Shaping a helical minibinder against a bacterial nucleotidyltransferase

A site that mixes exposed hydrocarbon with charges of both signs poses two problems: a binder must cover the nonpolar patches, and it must give nearby charged groups either a partner or access to water. One such site lies across the strands, helices and loops of a nucleotidyltransferase family protein from Oxalobacteraceae. Nothing here was measured in a laboratory, so every structure and every outcome is a computed prediction.

The target sequence was: MRWLMNAPRTYIFGGLVRHIVNPTVHPTYSDIDLITVDIDLLDRLRDELGYVFRGVSRLGSSPQYFLAKSPRFTKTIQLIFMQSHAQVMLFINNAQYDIDRVAYGDQRFYFDPSIGGEDVIRRAINAKRATFIQGPRDMSLFSPNRRQIELRHRWKLIQKGFTIID

The starting binder, 69 residues in three helices, was: GMSDEEYERRNNELLEELAEAVKSGKASPEEIDEIAEKARQLFIDFFGPDDEQQDYFDDFLYVFALTYQ

The predicted pose of the binder on its target:
Amino acid sequence: MRWLMNAPRTYIFGGLVRHIVNPTVHPTYSDIDLITVDIDLLDRLRDELGYVFRGVSRLGSSPQYFLAKSPRFTKTIQLIFMQSHAQVMLFINNAQYDIDRVAYGDQRFYFDPSIGGEDVIRRAINAKRATFIQGPRDMSLFSPNRRQIELRHRWKLIQKGFTIID
Amino acid sequence: GMSDEEYERRNNELLEELAEAVKSGKASPEEIDEIAEKARQLFIDFFGPDDEQQDYFDDFLYVFALTYQ
């Protein structure tokens, strides 16, 4: 945990960041969800924590997604490489639900200001109340066949004990 | 099974194709989704099926495309 929170230019999101926000209400998390702009993070995760990334030789010049496992730890790392802090915020602030629009990195939290920021999102996390903000059908870049993905996200939140607000 | 090098090459090619389709401004949403679906299937072929991992990969692909819009 401390290693991840101290990793430079690296952002924790997803279930782990909700655990960091309120470990009493969110005592568990499944995978370690990371976004980084640090091209050396992959090597440091391998060398210091034993994480093996498959299907990648080095971080490239464009955004990428990776999975890694370690014989030393049970948690899988889901790692996203982005080229800048702005791209990291683009990813975080496009999450479907308010409780997903938070990240921790470089010794601070980031909450999406467009939906009310820290106070609104912390209250939602603390109450296990997930308000739908937007989904694939609200963005015209992809075809509307992404509705199945939207339903799976909703189902996962319900299984974790969230109350869904549409 | 697919080697790490083969996955990396094919995945990079699909992401480049996706980026170019979005940057052109001429590809339809259906054409863009078709490229994304190929990338998703390649991911599944290499890493195996897992709904949570697939959903995050889909979220990544969406944001990846947005960076070129």

Each candidate was made from the best design so far, called the template, and compared with it. All substitutions were in the binder.

The first candidate, p.Glu52Asp in helix 3, was predicted to be beneficial. The glutamate had lain close to the target's Asp31, a like charge, whereas the aspartate formed a salt bridge with the target's Lys156. Shortening the side chain by one methylene apparently exchanged a repulsion for an attraction. Binder Pro29 and Glu30 also gained contacts with the target loop bearing Phe142 and Ser143. This candidate became the template.

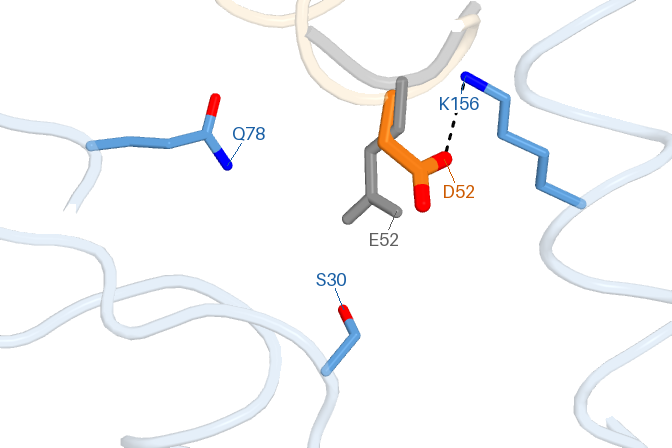
Binder p.Glu52Asp with target Ser30, Gln78 and Lys156, the old side chain in gray, the new one in orange and the target's residues in blue. Only one of the repeated predictions is pictured each time, with dashes for its possible hydrogen bonds; the text counts only contacts that most of the models share.

With p.Glu8Leu, p.Leu15Tyr and p.Asp51Glu together, computed binding went down sharply. In helix 1, Glu8 had lain along target residues Gly55 to Ser57 and hydrogen-bonded to Ser57, backbone included. Leucine, whose side chain cannot form hydrogen bonds, touched only Val56. Position 15 remained marginal to the interface, while position 51 still met the target's Arg152 but lost a backbone hydrogen bond to Lys156. Losing the Ser57 bonds was a plausible cause, although no substitution was tested alone.

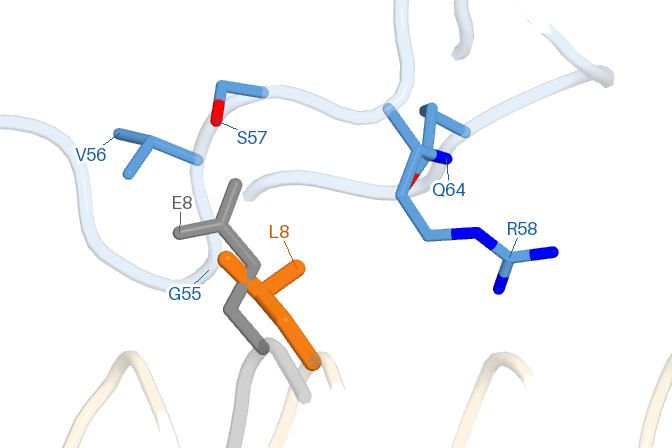
Binder p.Glu8Leu with target Gly55, Val56, Ser57, Arg58 and Gln64.

In helix 2, p.Phe43Gln was predicted to be strongly deleterious. The phenylalanine had rested on Tyr65 and Leu67, which project from the same face of a target strand. Glutamine reached only Tyr65, and the recently gained contacts of binder Pro29 and Glu30 disappeared. A flexible, polar amide was probably a poor cover for a patch suited to a broad nonpolar ring.

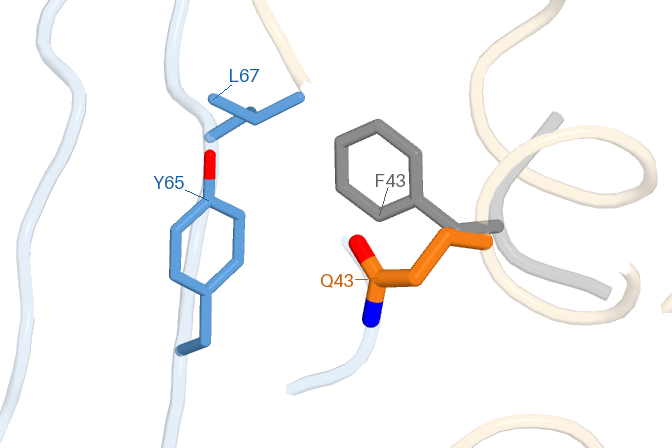
Binder p.Phe43Gln with target Tyr65 and Leu67.

Computed binding fell with p.Tyr56Arg in helix 3. The tyrosine had contacted the target's Phe13, Asp33, Tyr65 and Gln78. Arginine left all four, instead pairing with Asp31 and touching Leu67, and binder helix 1 lost backbone hydrogen bonds to target Gly55 and Ser57. The new salt bridge seemingly did not repay the loss of the old packing, so the template was kept.

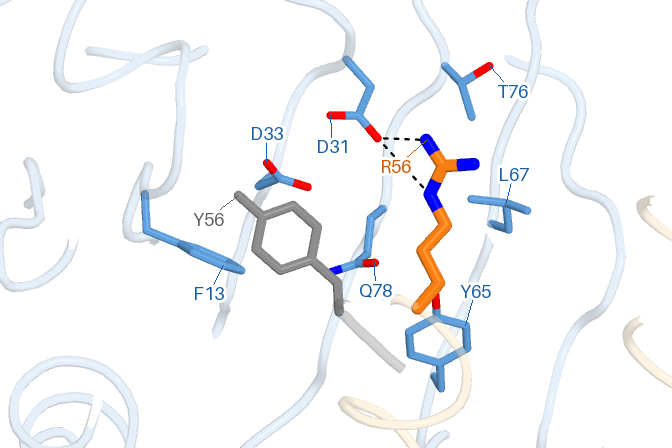
Binder p.Tyr56Arg with target Phe13, Asp31, Asp33, Tyr65, Leu67 and Gln78.

The combination of p.Phe43Glu, p.Val63Tyr and p.Gln69Tyr lowered computed binding greatly. Glutamate at position 43 lost the target's Leu67 and only grazed Tyr65. Tyr63 in helix 3 kept the valine's contacts with target Met82, Leu90 and Phe91 and added Pro63, while Tyr69 at the binder's tail added a hydrogen bond to target Ser140. Given the earlier glutamine result, placing a charge at position 43 was a likely liability, but the tyrosines could also have contributed.

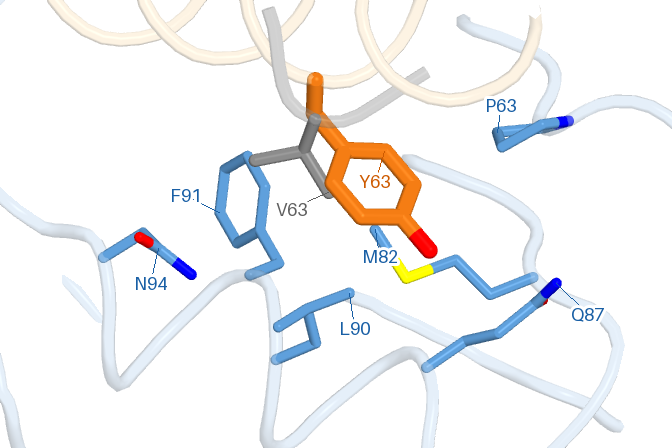
Binder p.Val63Tyr with target Pro63, Met82, Leu90 and Phe91.

A candidate carrying p.Asn12Lys, p.Leu15Gln and p.Tyr62Leu was predicted to be severely deleterious. In the template, Asn12 had hydrogen-bonded to the target's Gln64, Leu15 had brushed Pro63 and Gln64, and Tyr62 in helix 3 had lain against Met139 and Phe142. The altered binder could not be placed reliably on the target, so its new contacts and the share of each substitution remained unknown.

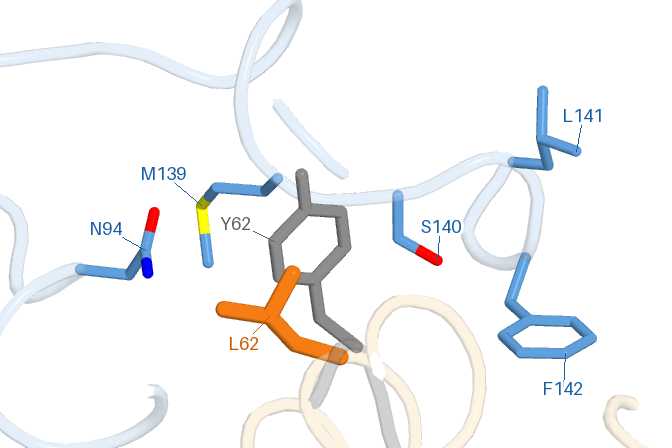
Binder p.Tyr62Leu with target Met139, Ser140, Leu141 and Phe142.

A large drop in computed binding followed p.Phe47Met in helix 2. Both side chains contacted the target's Leu67, so the local contacts did not explain the result. Farther away, binder Pro29 and Glu30 left the target's Phe142 and Ser143, while binder Asp59 gained a salt bridge with target Arg137. The rigid ring may have helped to seat the helices in a way that flexible methionine could not.

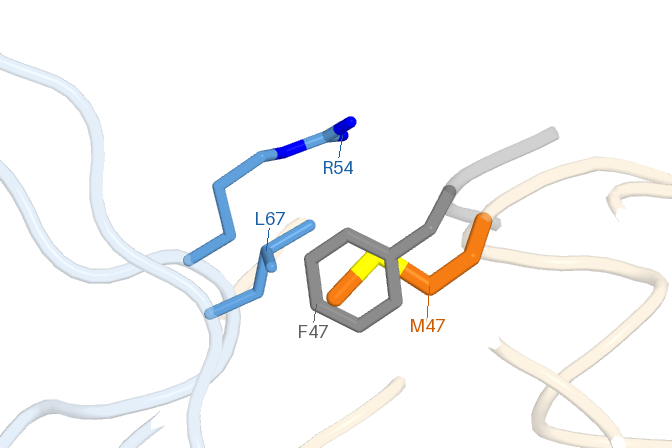
Binder p.Phe47Met with target Arg54 and Leu67.

The substitution p.Phe60Leu, in the middle of helix 3, was predicted to be highly deleterious. Phenylalanine had fitted against the target's Pro63, Gln64, Tyr65 and Ile80, and leucine retained only Ile80. The whole binder shifted, with helix 1 trading its backbone hydrogen bonds to target Gly55 and Ser57 for others to Val56 and Arg58. Hydrophobicity alone appeared insufficient here without the ring's size and flat shape.

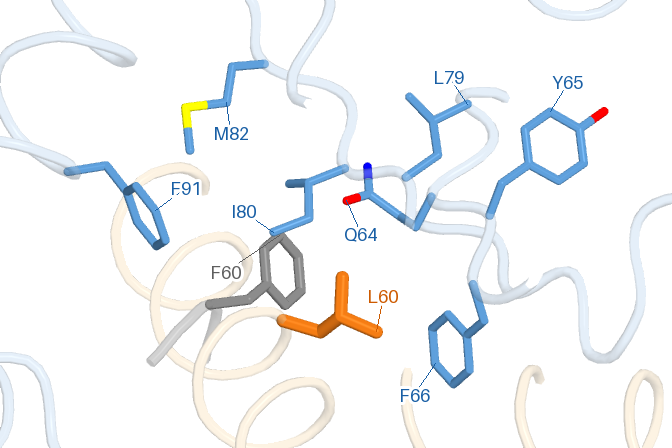
Binder p.Phe60Leu with target Gln64, Tyr65, Ile80 and Phe91.

When p.Tyr62Lys was introduced, computed binding went down. Lysine still touched the target's Met139 and Phe142, as tyrosine had, but binder Asp33 lost its contact with Phe142 and a hydrogen bond to the backbone of Ser143. A slender chain ending in a charge probably supported this nonpolar stretch of target loop less well than an aromatic ring.

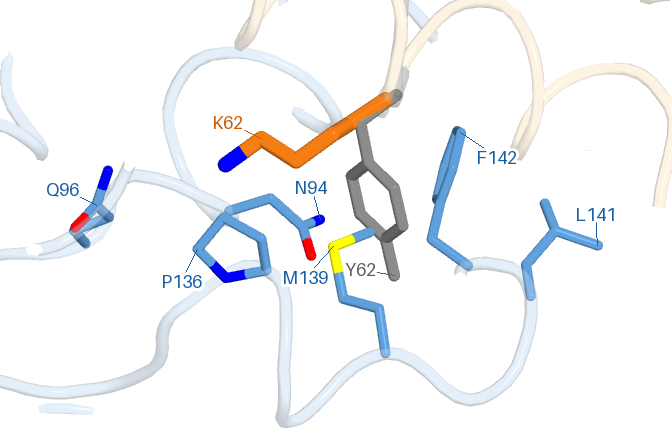
Binder p.Tyr62Lys with target Met139, Leu141 and Phe142.

Made together, p.Glu37Gln, p.Phe57Met and p.Thr67Leu raised computed binding. Position 37 in helix 2 had no lasting target contact before or after, and Met57 in helix 3 lay on the target's Tyr65 as phenylalanine had. Near the end of that helix, threonine had touched only the target's Gln87, whereas leucine also reached Pro63 and Leu90. Better coverage of that nonpolar surface was an attractive explanation, but it was not tested in isolation. Binder Asp52 also came near the target's Asp31, so some like-charge proximity was evidently tolerated. All three substitutions entered the template.

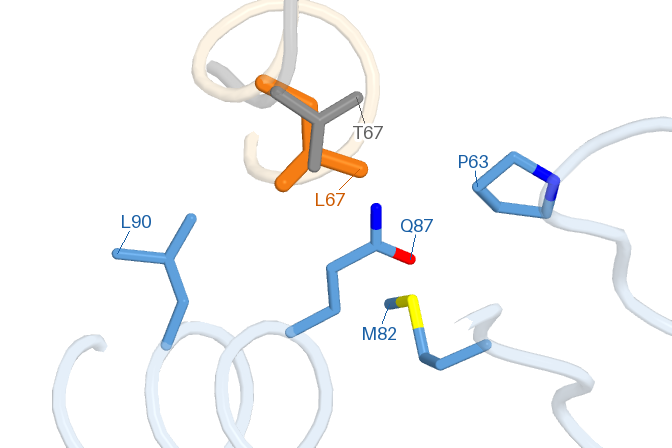
Binder p.Thr67Leu with target Pro63, Met82, Gln87 and Leu90.

On this template, p.Val63Phe was predicted to be deleterious. Valine had contacted the target's Leu90 and Phe91, and phenylalanine kept both while adding Met82. At the other end of helix 3, however, binder Asp51 lost its packing and backbone hydrogen bond with target Lys156. The bulkier residue may have nudged the helix out of position, which would also fit the earlier candidate containing Tyr63.

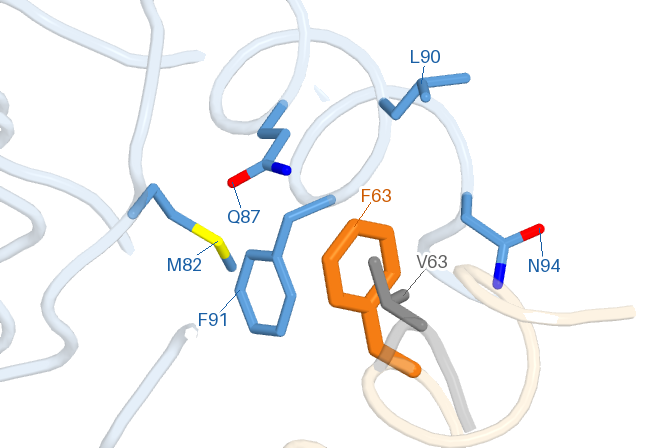
Binder p.Val63Phe with target Met82, Leu90 and Phe91.

The substitution p.Tyr56Arg was then made again, and computed binding went up. Tyrosine had contacted the target's Phe13, Tyr65 and Gln78 and hydrogen-bonded to its Asp33. This time arginine kept the three packing partners and formed a salt bridge with that aspartate. Its long chain could thus stand in for the ring while its guanidinium group supplied a complementary charge. The template had changed at positions 37, 57 and 67 since the earlier attempt. Neighboring Met57 may have let the arginine settle differently, though this was not established. Arg56 was carried into the template.

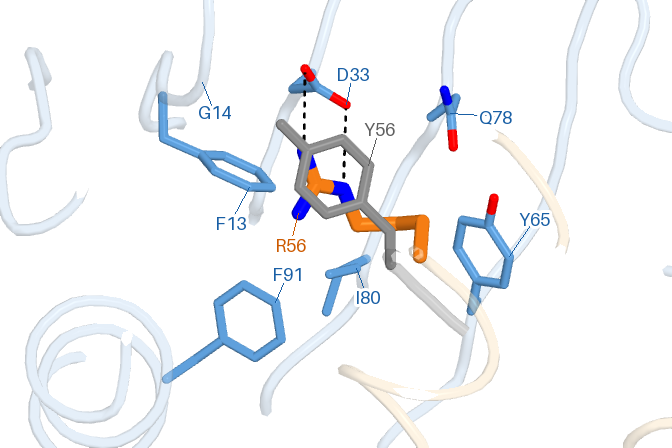
Binder p.Tyr56Arg with target Phe13, Asp33, Tyr65 and Gln78.

With p.Phe60Met, computed binding dropped steeply. Methionine kept the target's Tyr65 and touched Ser57, but gave up Pro63, Gln64 and Ile80. The binder shifted again, and its Asp4 and Glu8 lost contact with target Gly55. Like leucine, methionine seemed unable to reproduce the shape that held the binder in register.

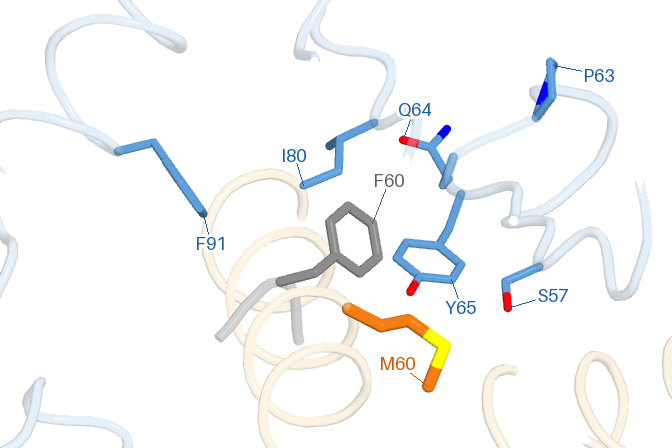
Binder p.Phe60Met with target Ser57, Pro63, Gln64, Tyr65 and Ile80.

Repeating p.Phe60Leu on the current template was predicted to be strongly deleterious. With the ring removed from the target's Pro63, Gln64, Tyr65 and Ile80, no dependable binding arrangement emerged. The gains made elsewhere had apparently not reduced the need for this phenylalanine.

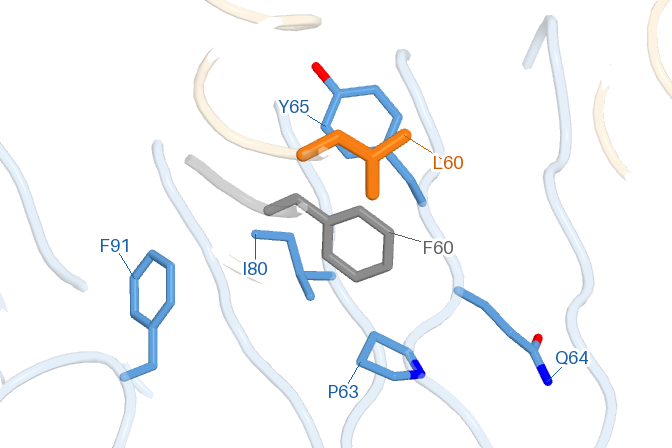
Binder p.Phe60Leu with target Pro63, Gln64, Tyr65 and Ile80.

Early in helix 3, p.Gln53Phe was predicted to be neutral. Glutamine had touched the target's Leu67 and made a backbone hydrogen bond with Tyr65. Phenylalanine lost that bond but extended the packing to Thr76 and Gln78. The gain and loss may have roughly canceled, and the template kept Gln53.

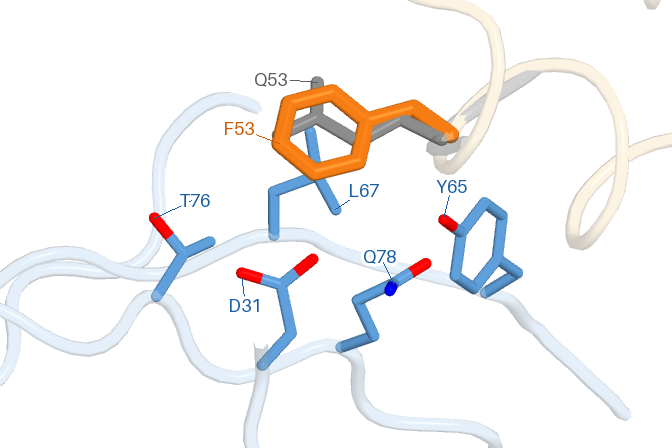
Binder p.Gln53Phe with target Tyr65, Leu67, Thr76 and Gln78.

Computed binding declined with p.Phe43Val. Valine was nonpolar but short, losing the target's Leu67 and scarcely reaching Tyr65. New salt bridges from binder Asp4 and Asp33 to target Arg54 and Arg146, respectively, did not make up the difference. Together with the glutamine and glutamate candidates, this suggested that position 43 needed reach as well as nonpolar character.

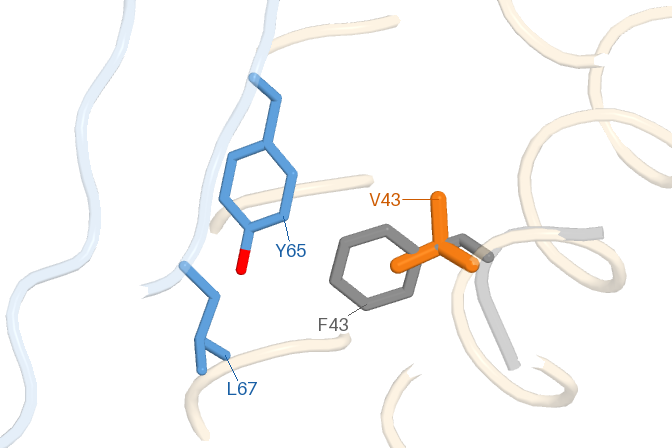
Binder p.Phe43Val with target Tyr65 and Leu67.

The set p.Asp33Tyr, p.Asp58Trp and p.Tyr62Phe was predicted to be markedly deleterious. In the template, binder Asp33 in helix 2 had touched target Phe142 and hydrogen-bonded to Ser143. Binder Asp58 had met target Ile149 and made a backbone hydrogen bond with Arg146, and binder Tyr62 had rested on Phe142. The candidate yielded no trustworthy placement. Two large rings in place of small acids might have crowded this edge of the site, but the cause could not be assigned.

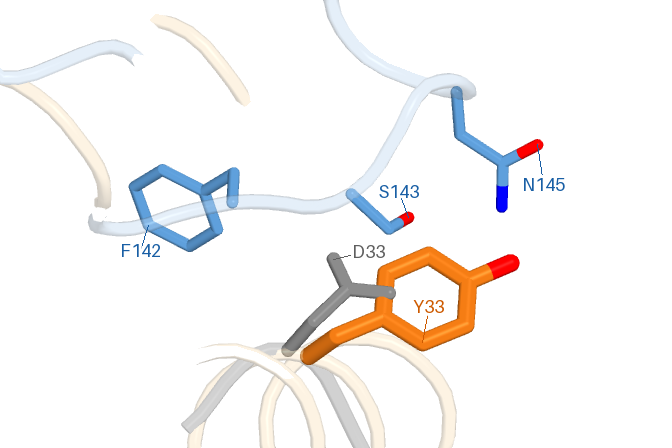
Binder p.Asp33Tyr, laid onto the template's pose, with target Phe142, Ser143 and Asn145.

The best design overall combined p.Glu37Gln, p.Glu52Asp, p.Tyr56Arg, p.Phe57Met and p.Thr67Leu. Its computed binding was far above that of the starting binder, and its interface was predicted with confidence.

Its sequence was: GMSDEEYERRNNELLEELAEAVKSGKASPEEIDEIAQKARQLFIDFFGPDDDQQDRMDDFLYVFALLYQ

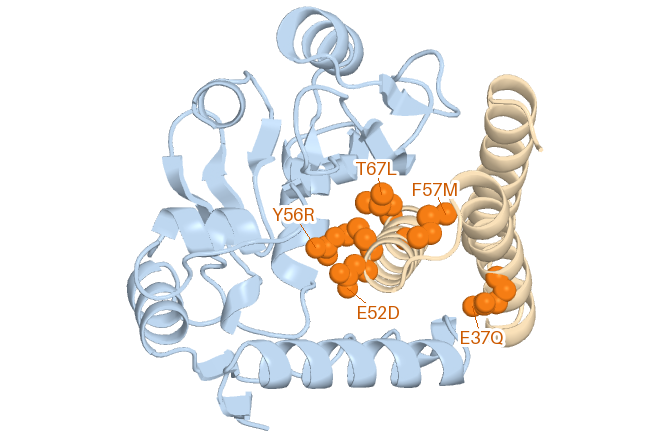
The whole final complex, with the target in pale blue, the binder in pale orange and the side chains that differ from the start as orange spheres.

Taken together, the predictions favored an aromatic center: binder Phe60 against target Pro63, Gln64, Tyr65 and Ile80, with binder Phe43 and Phe47 over target Leu67. Every smaller, more flexible or polar replacement tried at these positions lowered computed binding. They also favored binder Tyr62 over lysine beside target Phe142, and compact Val63 over a ring beside target Leu90 and Phe91. Leucine at binder position 67 appeared to suit the adjoining nonpolar surface, although it was tested only in combination.

Around that center, the predictions favored precisely placed charges: binder Asp52 toward target Lys156, and binder Arg56 toward target Asp33, provided the arginine also kept its packing. More tentatively, they favored retaining the hydrogen bonds from binder Glu8 to target Ser57 and from binder Asp33 to target Ser143. They argued against giving up a well-fitted ring, and against adding bulk or a salt bridge at the expense of contacts already in place.